The surface this binder covers on its target, a phage protein, consists mostly of loops with helices at their edges. It offers exposed backbone, scattered nonpolar side chains and charges of both signs. The binder is an antibody Fv. Structures and changes in binding alike are computed here, and none is measured.

Target: MTIFETATREKFRYPSTKGQLTTEQLWELPLTAKSGFSLDDVAKAVNAELKAIDTESFVATETNPAKATLETKLEVVKHVIAIRLAEDQAAKAVAAKKLEKEKLIAVLGRKQDAVLENLTEAELLARINNL

Starting binder: VH: EVQLVQSGGGLVQPGRSLRLSCTASGFTFKYSNMSWVRQAPGKGLEWVGFIGSKAFGGTTEYAASVKGRFTISRDDSKSIAYLQMNSLKTEDTAVYYCTRMELIDAYWGQGTLVTVSS VL: DVVMTQSPLSLPVTPGEPASISCRSSQSLVDSDGYTFLDWYLQKPGQSPQLLIYLVSKLASGVPDRFSGSGSGTDFTLKISRVEAEDVGVYYCMQRGLSNTYTFGPGTKVDIK

Binder residues carry H: or L: for the heavy or light chain, and target residues have no prefix. Numbering is sequential along each chain. Each trial modifies the baseline, the best design so far.

The binder bearing L:p.Lys58Phe is predicted to stick to the target less well than the baseline. This CDR-L2 lysine has no lasting contact with the target, and the variant cannot be placed reliably, so contacts do not explain the loss.

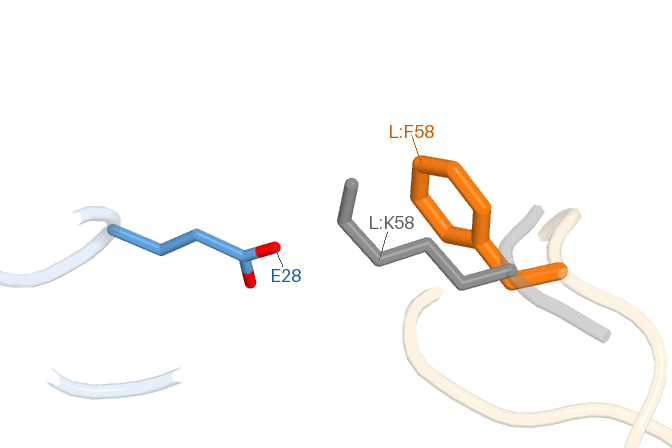
L:p.Lys58Phe is shown with Glu28, with the old side chain gray, the new one orange and the target blue. In every panel, a dashed line is a polar contact in that particular model; some don't hold up in repeat predictions, and the text doesn't count them.

Carrying H:p.Phe27Ile, the binder is expected to bind better than the baseline. The CDR-H1 phenylalanine only grazes Gln20, and isoleucine makes no persistent contact. The benefit may be indirect, perhaps through the shape of the loop. The swap is kept.

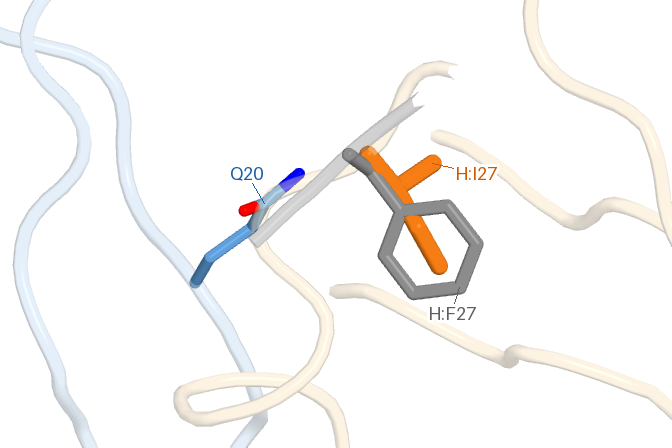
H:p.Phe27Ile is shown with Gln20.

With H:p.Ala55Ile + H:p.Phe56Asn, the modelled association seems to deteriorate. In the baseline's CDR-H2, H:Ala55 rests on Pro15, while H:Phe56 covers Pro15, Ser16, Thr17 and Ala45. The variant has no dependable placement. A small amide may cover this patch poorly, or isoleucine may crowd it; the trial cannot separate the two.

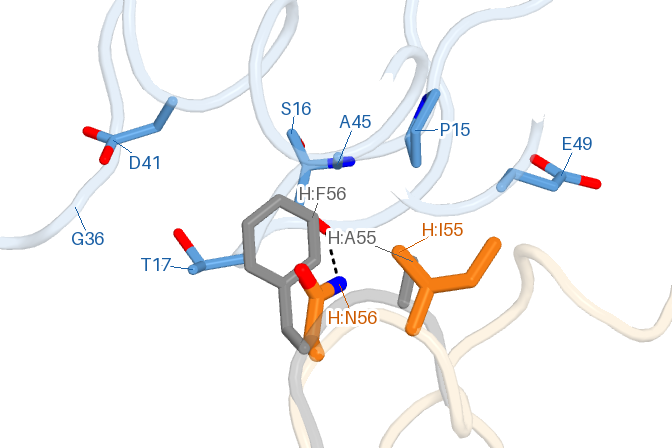
H:p.Ala55Ile + H:p.Phe56Asn appears with Pro15, Ser16, Thr17 and Ala45.

Predicted binding under H:p.Glu102Arg + L:p.Asp33Tyr is severely impaired. H:Glu102, in CDR-H3, lies against Gly19 and Gln20 and hydrogen-bonds to the Gln20 backbone. L:Asp33, in CDR-L1, bonds to the backbone of Lys34 and Ser35 and to the Ser35 side chain. Both swaps put bulk where an acid meets backbone, and either could be responsible. No reliable complex emerges.

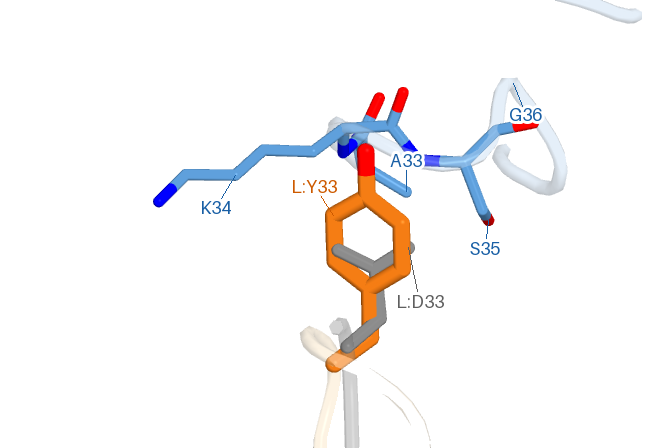
L:p.Asp33Tyr is laid onto the earlier design's pose, with Ala33, Lys34, Ser35 and Gly36.

The expected effect of H:p.Phe56His on affinity is detrimental. Histidine keeps a flat ring at the position covering Pro15 and Ala45, but its own contacts remain uncertain. Since it is more polar than phenylalanine, the result suggests that this patch prefers a nonpolar partner.

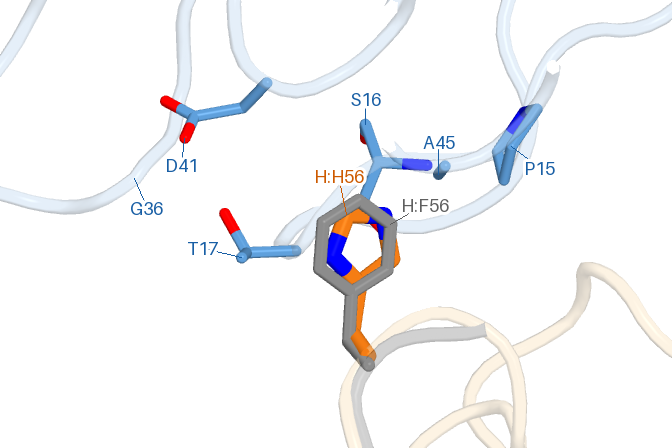
H:p.Phe56His is drawn with Pro15, Ser16, Thr17 and Ala45.

The binder bearing H:p.Leu103Tyr is predicted to hold the target far better than the baseline. The CDR-H3 leucine touches Leu21 and Phe37. Tyrosine retains both, extends to Gln25 and Glu28, and hydrogen-bonds to Glu28, while its backbone pairs with that of Lys18. The ring plausibly suits the nonpolar residues while delivering a hydroxyl to the acid beyond them. Although L:Phe37 loses touch with the target's Phe37, this design becomes the baseline.

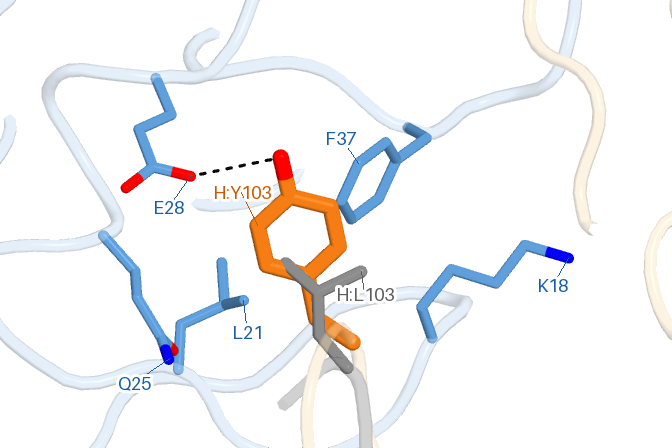
H:p.Leu103Tyr is shown with Lys18, Leu21, Gln25, Glu28 and Phe37.

Carrying L:p.Phe37Trp + L:p.Leu98Asp, the binder is computed to bind better. In CDR-L1, L:Phe37 meets only Lys18, whereas the larger tryptophan also reaches the target's Phe37. In CDR-L3, aspartate brushes Ser35 where leucine had no stable partner. Elsewhere, H:Ile104 parts from Gln25. Broader aromatic packing is a reasonable explanation, but neither swap is tested alone. Both are carried forward.

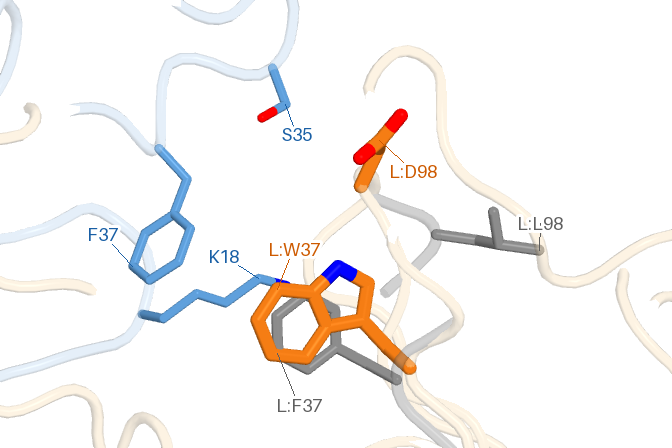
L:p.Phe37Trp + L:p.Leu98Asp appears with the target's Lys18, Ser35 and Phe37.

With L:p.Tyr35His, the modelled association seems to hold. The CDR-L1 tyrosine leans on the target's Phe37, which the smaller histidine scarcely reaches. That packing apparently contributes little, and the baseline stands.

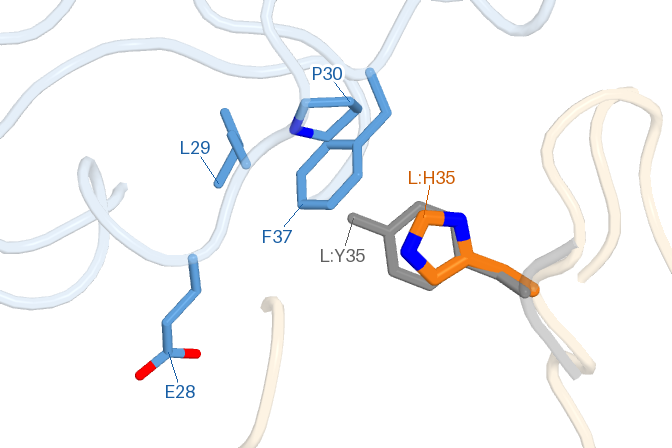
L:p.Tyr35His is drawn with Glu28, Leu29, Pro30 and Phe37.

Predicted binding under H:p.Thr28Asp is preserved. The CDR-H1 threonine rests on Arg13 and bonds through its backbone to Gln20; aspartate merely skims Gln20. H:Tyr31 also loses its backbone bond to Gln20. In CDR-L1, L:Ser32 gains bonds to the Lys34 and Ser35 backbone as L:Asp33 gives up its bond to Lys34. Gains and losses may cancel, and the swap is not kept.

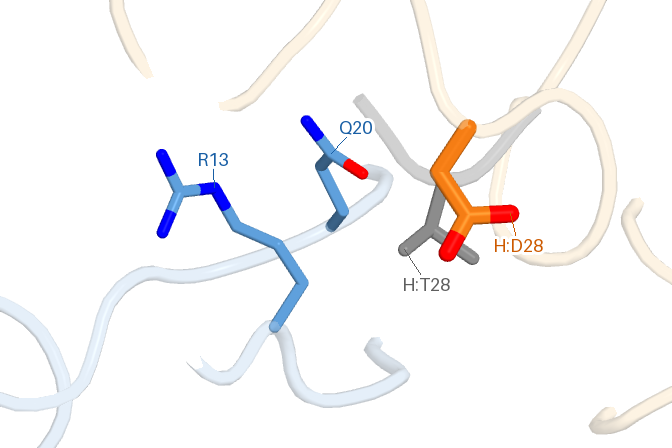
H:p.Thr28Asp is shown with Arg13 and Gln20.

For H:p.Phe56Leu, no appreciable effect on affinity is expected. Leucine covers Pro15, Ser16, Thr17 and Ala45 as phenylalanine does, although the backbone bond from H:Thr28 to Gln20 disappears. Set beside histidine and asparagine, this suggests that nonpolar character matters more here than aromaticity. Phenylalanine stays.

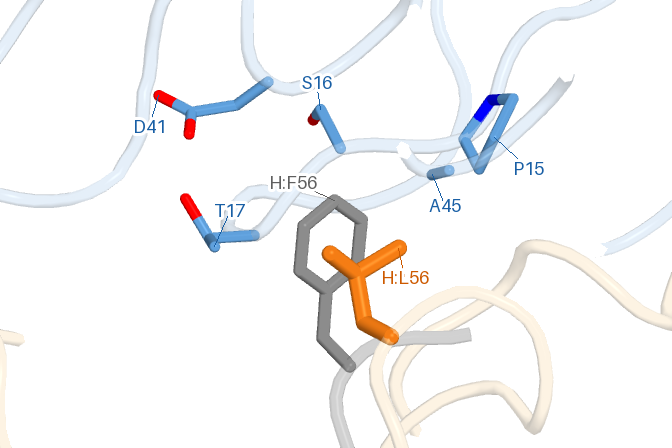
H:p.Phe56Leu appears with Pro15, Ser16, Thr17, Asp41 and Ala45.

The binder bearing H:p.Ile27Tyr is predicted to stick about as well as the baseline. In the current complex isoleucine does lie against Gln20, while tyrosine makes only glancing contact, and L:Arg96 loses its backbone bond to Lys18. Restoring a ring brings no evident advantage, so isoleucine remains.

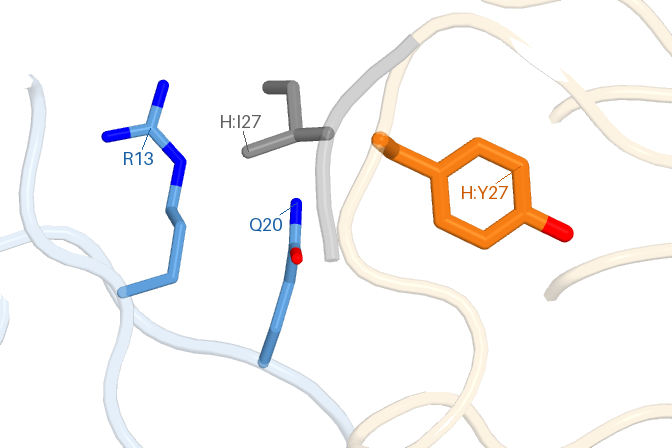
H:p.Ile27Tyr is drawn with Arg13 and Gln20.

Carrying H:p.Ser32Gly, the binder is expected to bind like the baseline. This CDR-H1 serine has no consistent partner in the current complex, and glycine just grazes Gly19. Hydrogen bonds shift elsewhere, with gains at H:Thr28 and L:Ser32 and losses at H:Tyr31 and L:Asp33. The hydroxyl seems dispensable, but the baseline is unchanged.

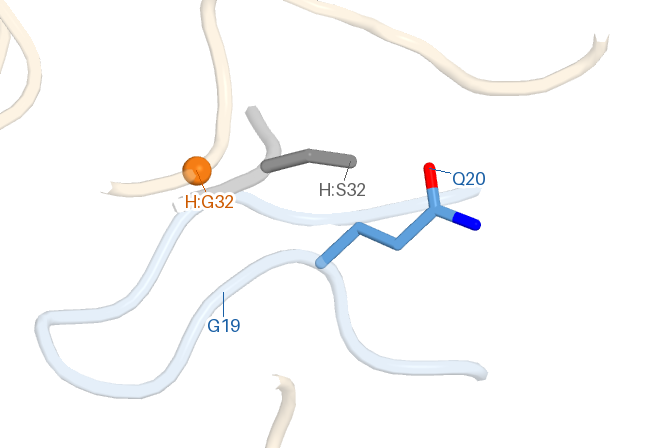
H:p.Ser32Gly is shown with Gly19 and Gln20.

With L:p.Tyr35Phe, the computed association seems to hold. Either ring sits against the target's Phe37, suggesting that the hydroxyl adds little. Nearby, L:Ser32 takes over from L:Asp33 in bonding to the Lys34 and Ser35 backbone. Tyrosine is retained.

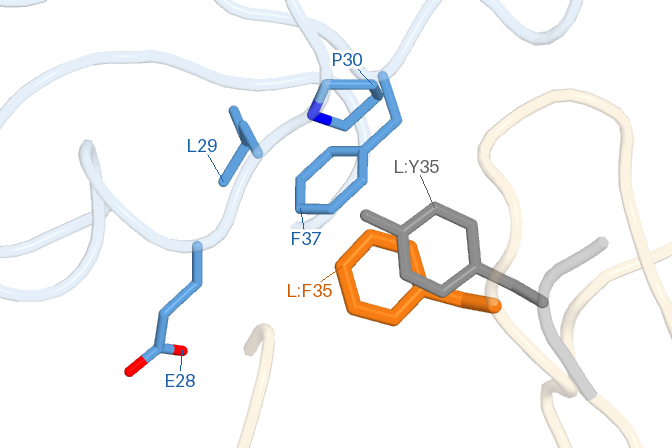
L:p.Tyr35Phe appears with Glu28, Leu29, Pro30 and Phe37.

Predicted binding under L:p.Asp31Leu + L:p.Asp33Thr is greatly impaired. Leucine presses on Ser35, which L:Asp31 hardly touched. Threonine keeps a bond to the Ser35 backbone but lacks those of L:Asp33 to the Ser35 side chain and Lys34 backbone. It lies against Thr17, Ser35 and Gly36, and the binder as a whole sits differently. Removing both acids may unseat CDR-L1, though the share of each swap is unknown.

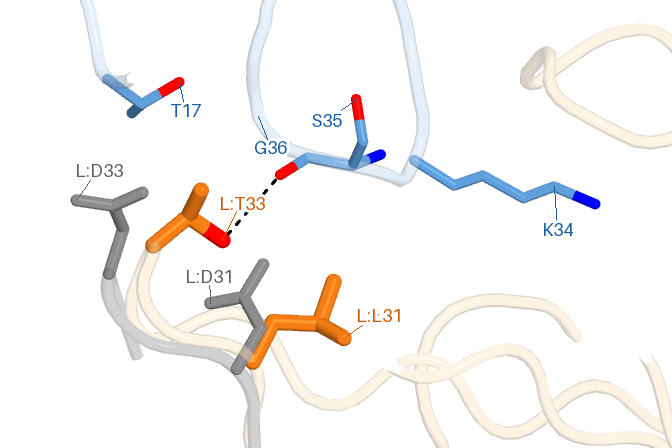
L:p.Asp31Leu + L:p.Asp33Thr is shown with Thr17, Lys34, Ser35 and Gly36, the old binder laid onto the new pose.

The expected effect of H:p.Glu102Asn on affinity is beneficial. In the current baseline, glutamate only hydrogen-bonds to the Gln20 backbone. Asparagine preserves that link and also settles against Gly19 and Gln20. A shorter, neutral amide probably fits this stretch more closely and costs less to remove from water. The swap joins the baseline.

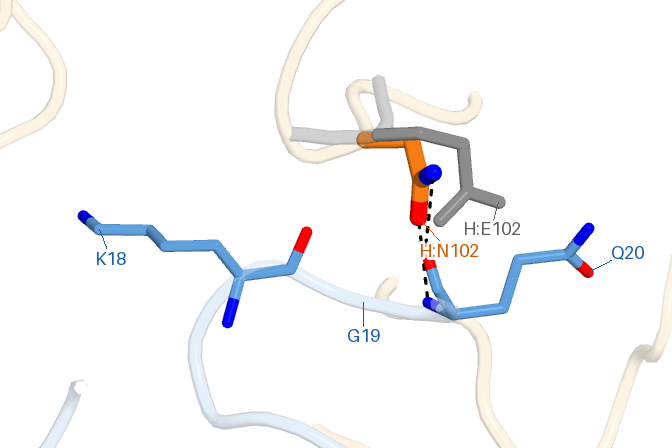
H:p.Glu102Asn is drawn with Lys18, Gly19 and Gln20.

The binder bearing L:p.Asp33Tyr is predicted to stick far less well than the baseline. Aspartate here bonds to Ser35 and nestles against Ser35 and Phe37; with tyrosine, no trustworthy arrangement is found. The site apparently needs a compact hydrogen-bond acceptor. This swap alone could account for the earlier loss alongside H:p.Glu102Arg, leaving the effect of that arginine unresolved.

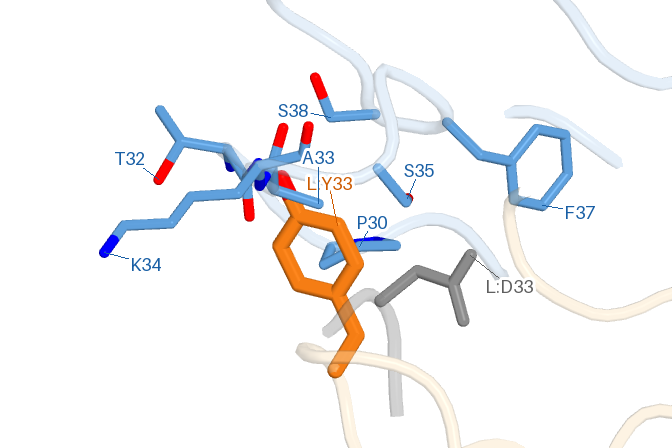
L:p.Asp33Tyr is laid onto the earlier design's pose, with Ala33, Lys34, Ser35 and Phe37.

Carrying H:p.Tyr103Arg, the binder is expected to bind far worse. Tyrosine spans Leu21, Gln25, Glu28 and Phe37, whereas the arginine variant cannot be positioned with confidence. Arginine could in principle pair with Glu28, but a flexible, charged chain is probably a poor substitute for a ring against Leu21 and Phe37. Tyrosine stays.

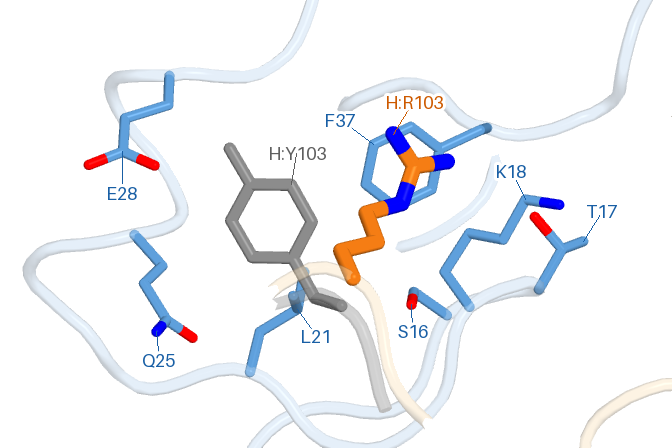
H:p.Tyr103Arg is laid onto the earlier design's pose, with Lys18, Leu21, Gln25, Glu28 and Phe37.

The best design carries H:p.Phe27Ile + H:p.Glu102Asn + H:p.Leu103Tyr + L:p.Phe37Trp + L:p.Leu98Asp. It is predicted to bind far better than the starting binder, through a confidently modelled interface.

Final binder: VH: EVQLVQSGGGLVQPGRSLRLSCTASGITFKYSNMSWVRQAPGKGLEWVGFIGSKAFGGTTEYAASVKGRFTISRDDSKSIAYLQMNSLKTEDTAVYYCTRMNYIDAYWGQGTLVTVSS VL: DVVMTQSPLSLPVTPGEPASISCRSSQSLVDSDGYTWLDWYLQKPGQSPQLLIYLVSKLASGVPDRFSGSGSGTDFTLKISRVEAEDVGVYYCMQRGDSNTYTFGPGTKVDIK

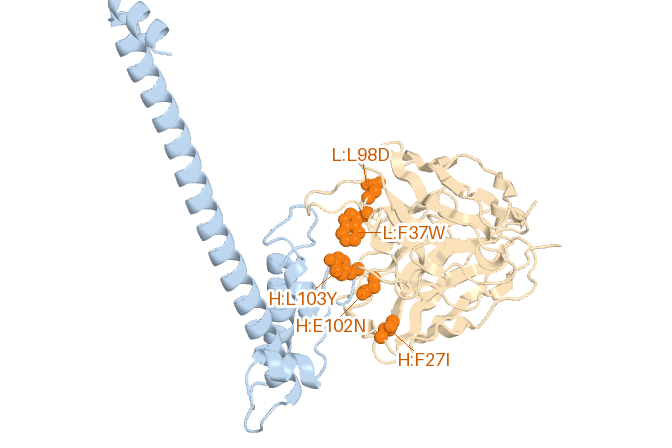
The final complex shows the target in pale blue and the binder in pale orange, with side chains that differ from the start as orange spheres.

The predictions favor a binder that covers this target's nonpolar patches and meets its loops with short polar side chains. Tyrosine at H:103 brings the largest gain, joining packing on Leu21 and Phe37 to a bond with Glu28. Beside it, H:102 suits a neutral amide against Gly19 and Gln20. L:33 favors aspartate at Ser35, and H:56 a nonpolar side chain, phenylalanine or leucine, over Pro15 and Ala45. Tryptophan at L:37 and aspartate at L:98 are favored as a pair, and isoleucine at H:27 helps for reasons the contacts leave open.

H:Lys30 and H:Tyr31 engage Glu49, and H:Asn33 bonds to the Thr17 backbone, but alternatives there are untested. H:28, H:32 and L:35 tolerate the swaps tried. The predictions argue against phenylalanine at L:58, polar residues at H:56, arginine at H:103, a bulky ring at L:33, and removing the acids at L:31 and L:33 together.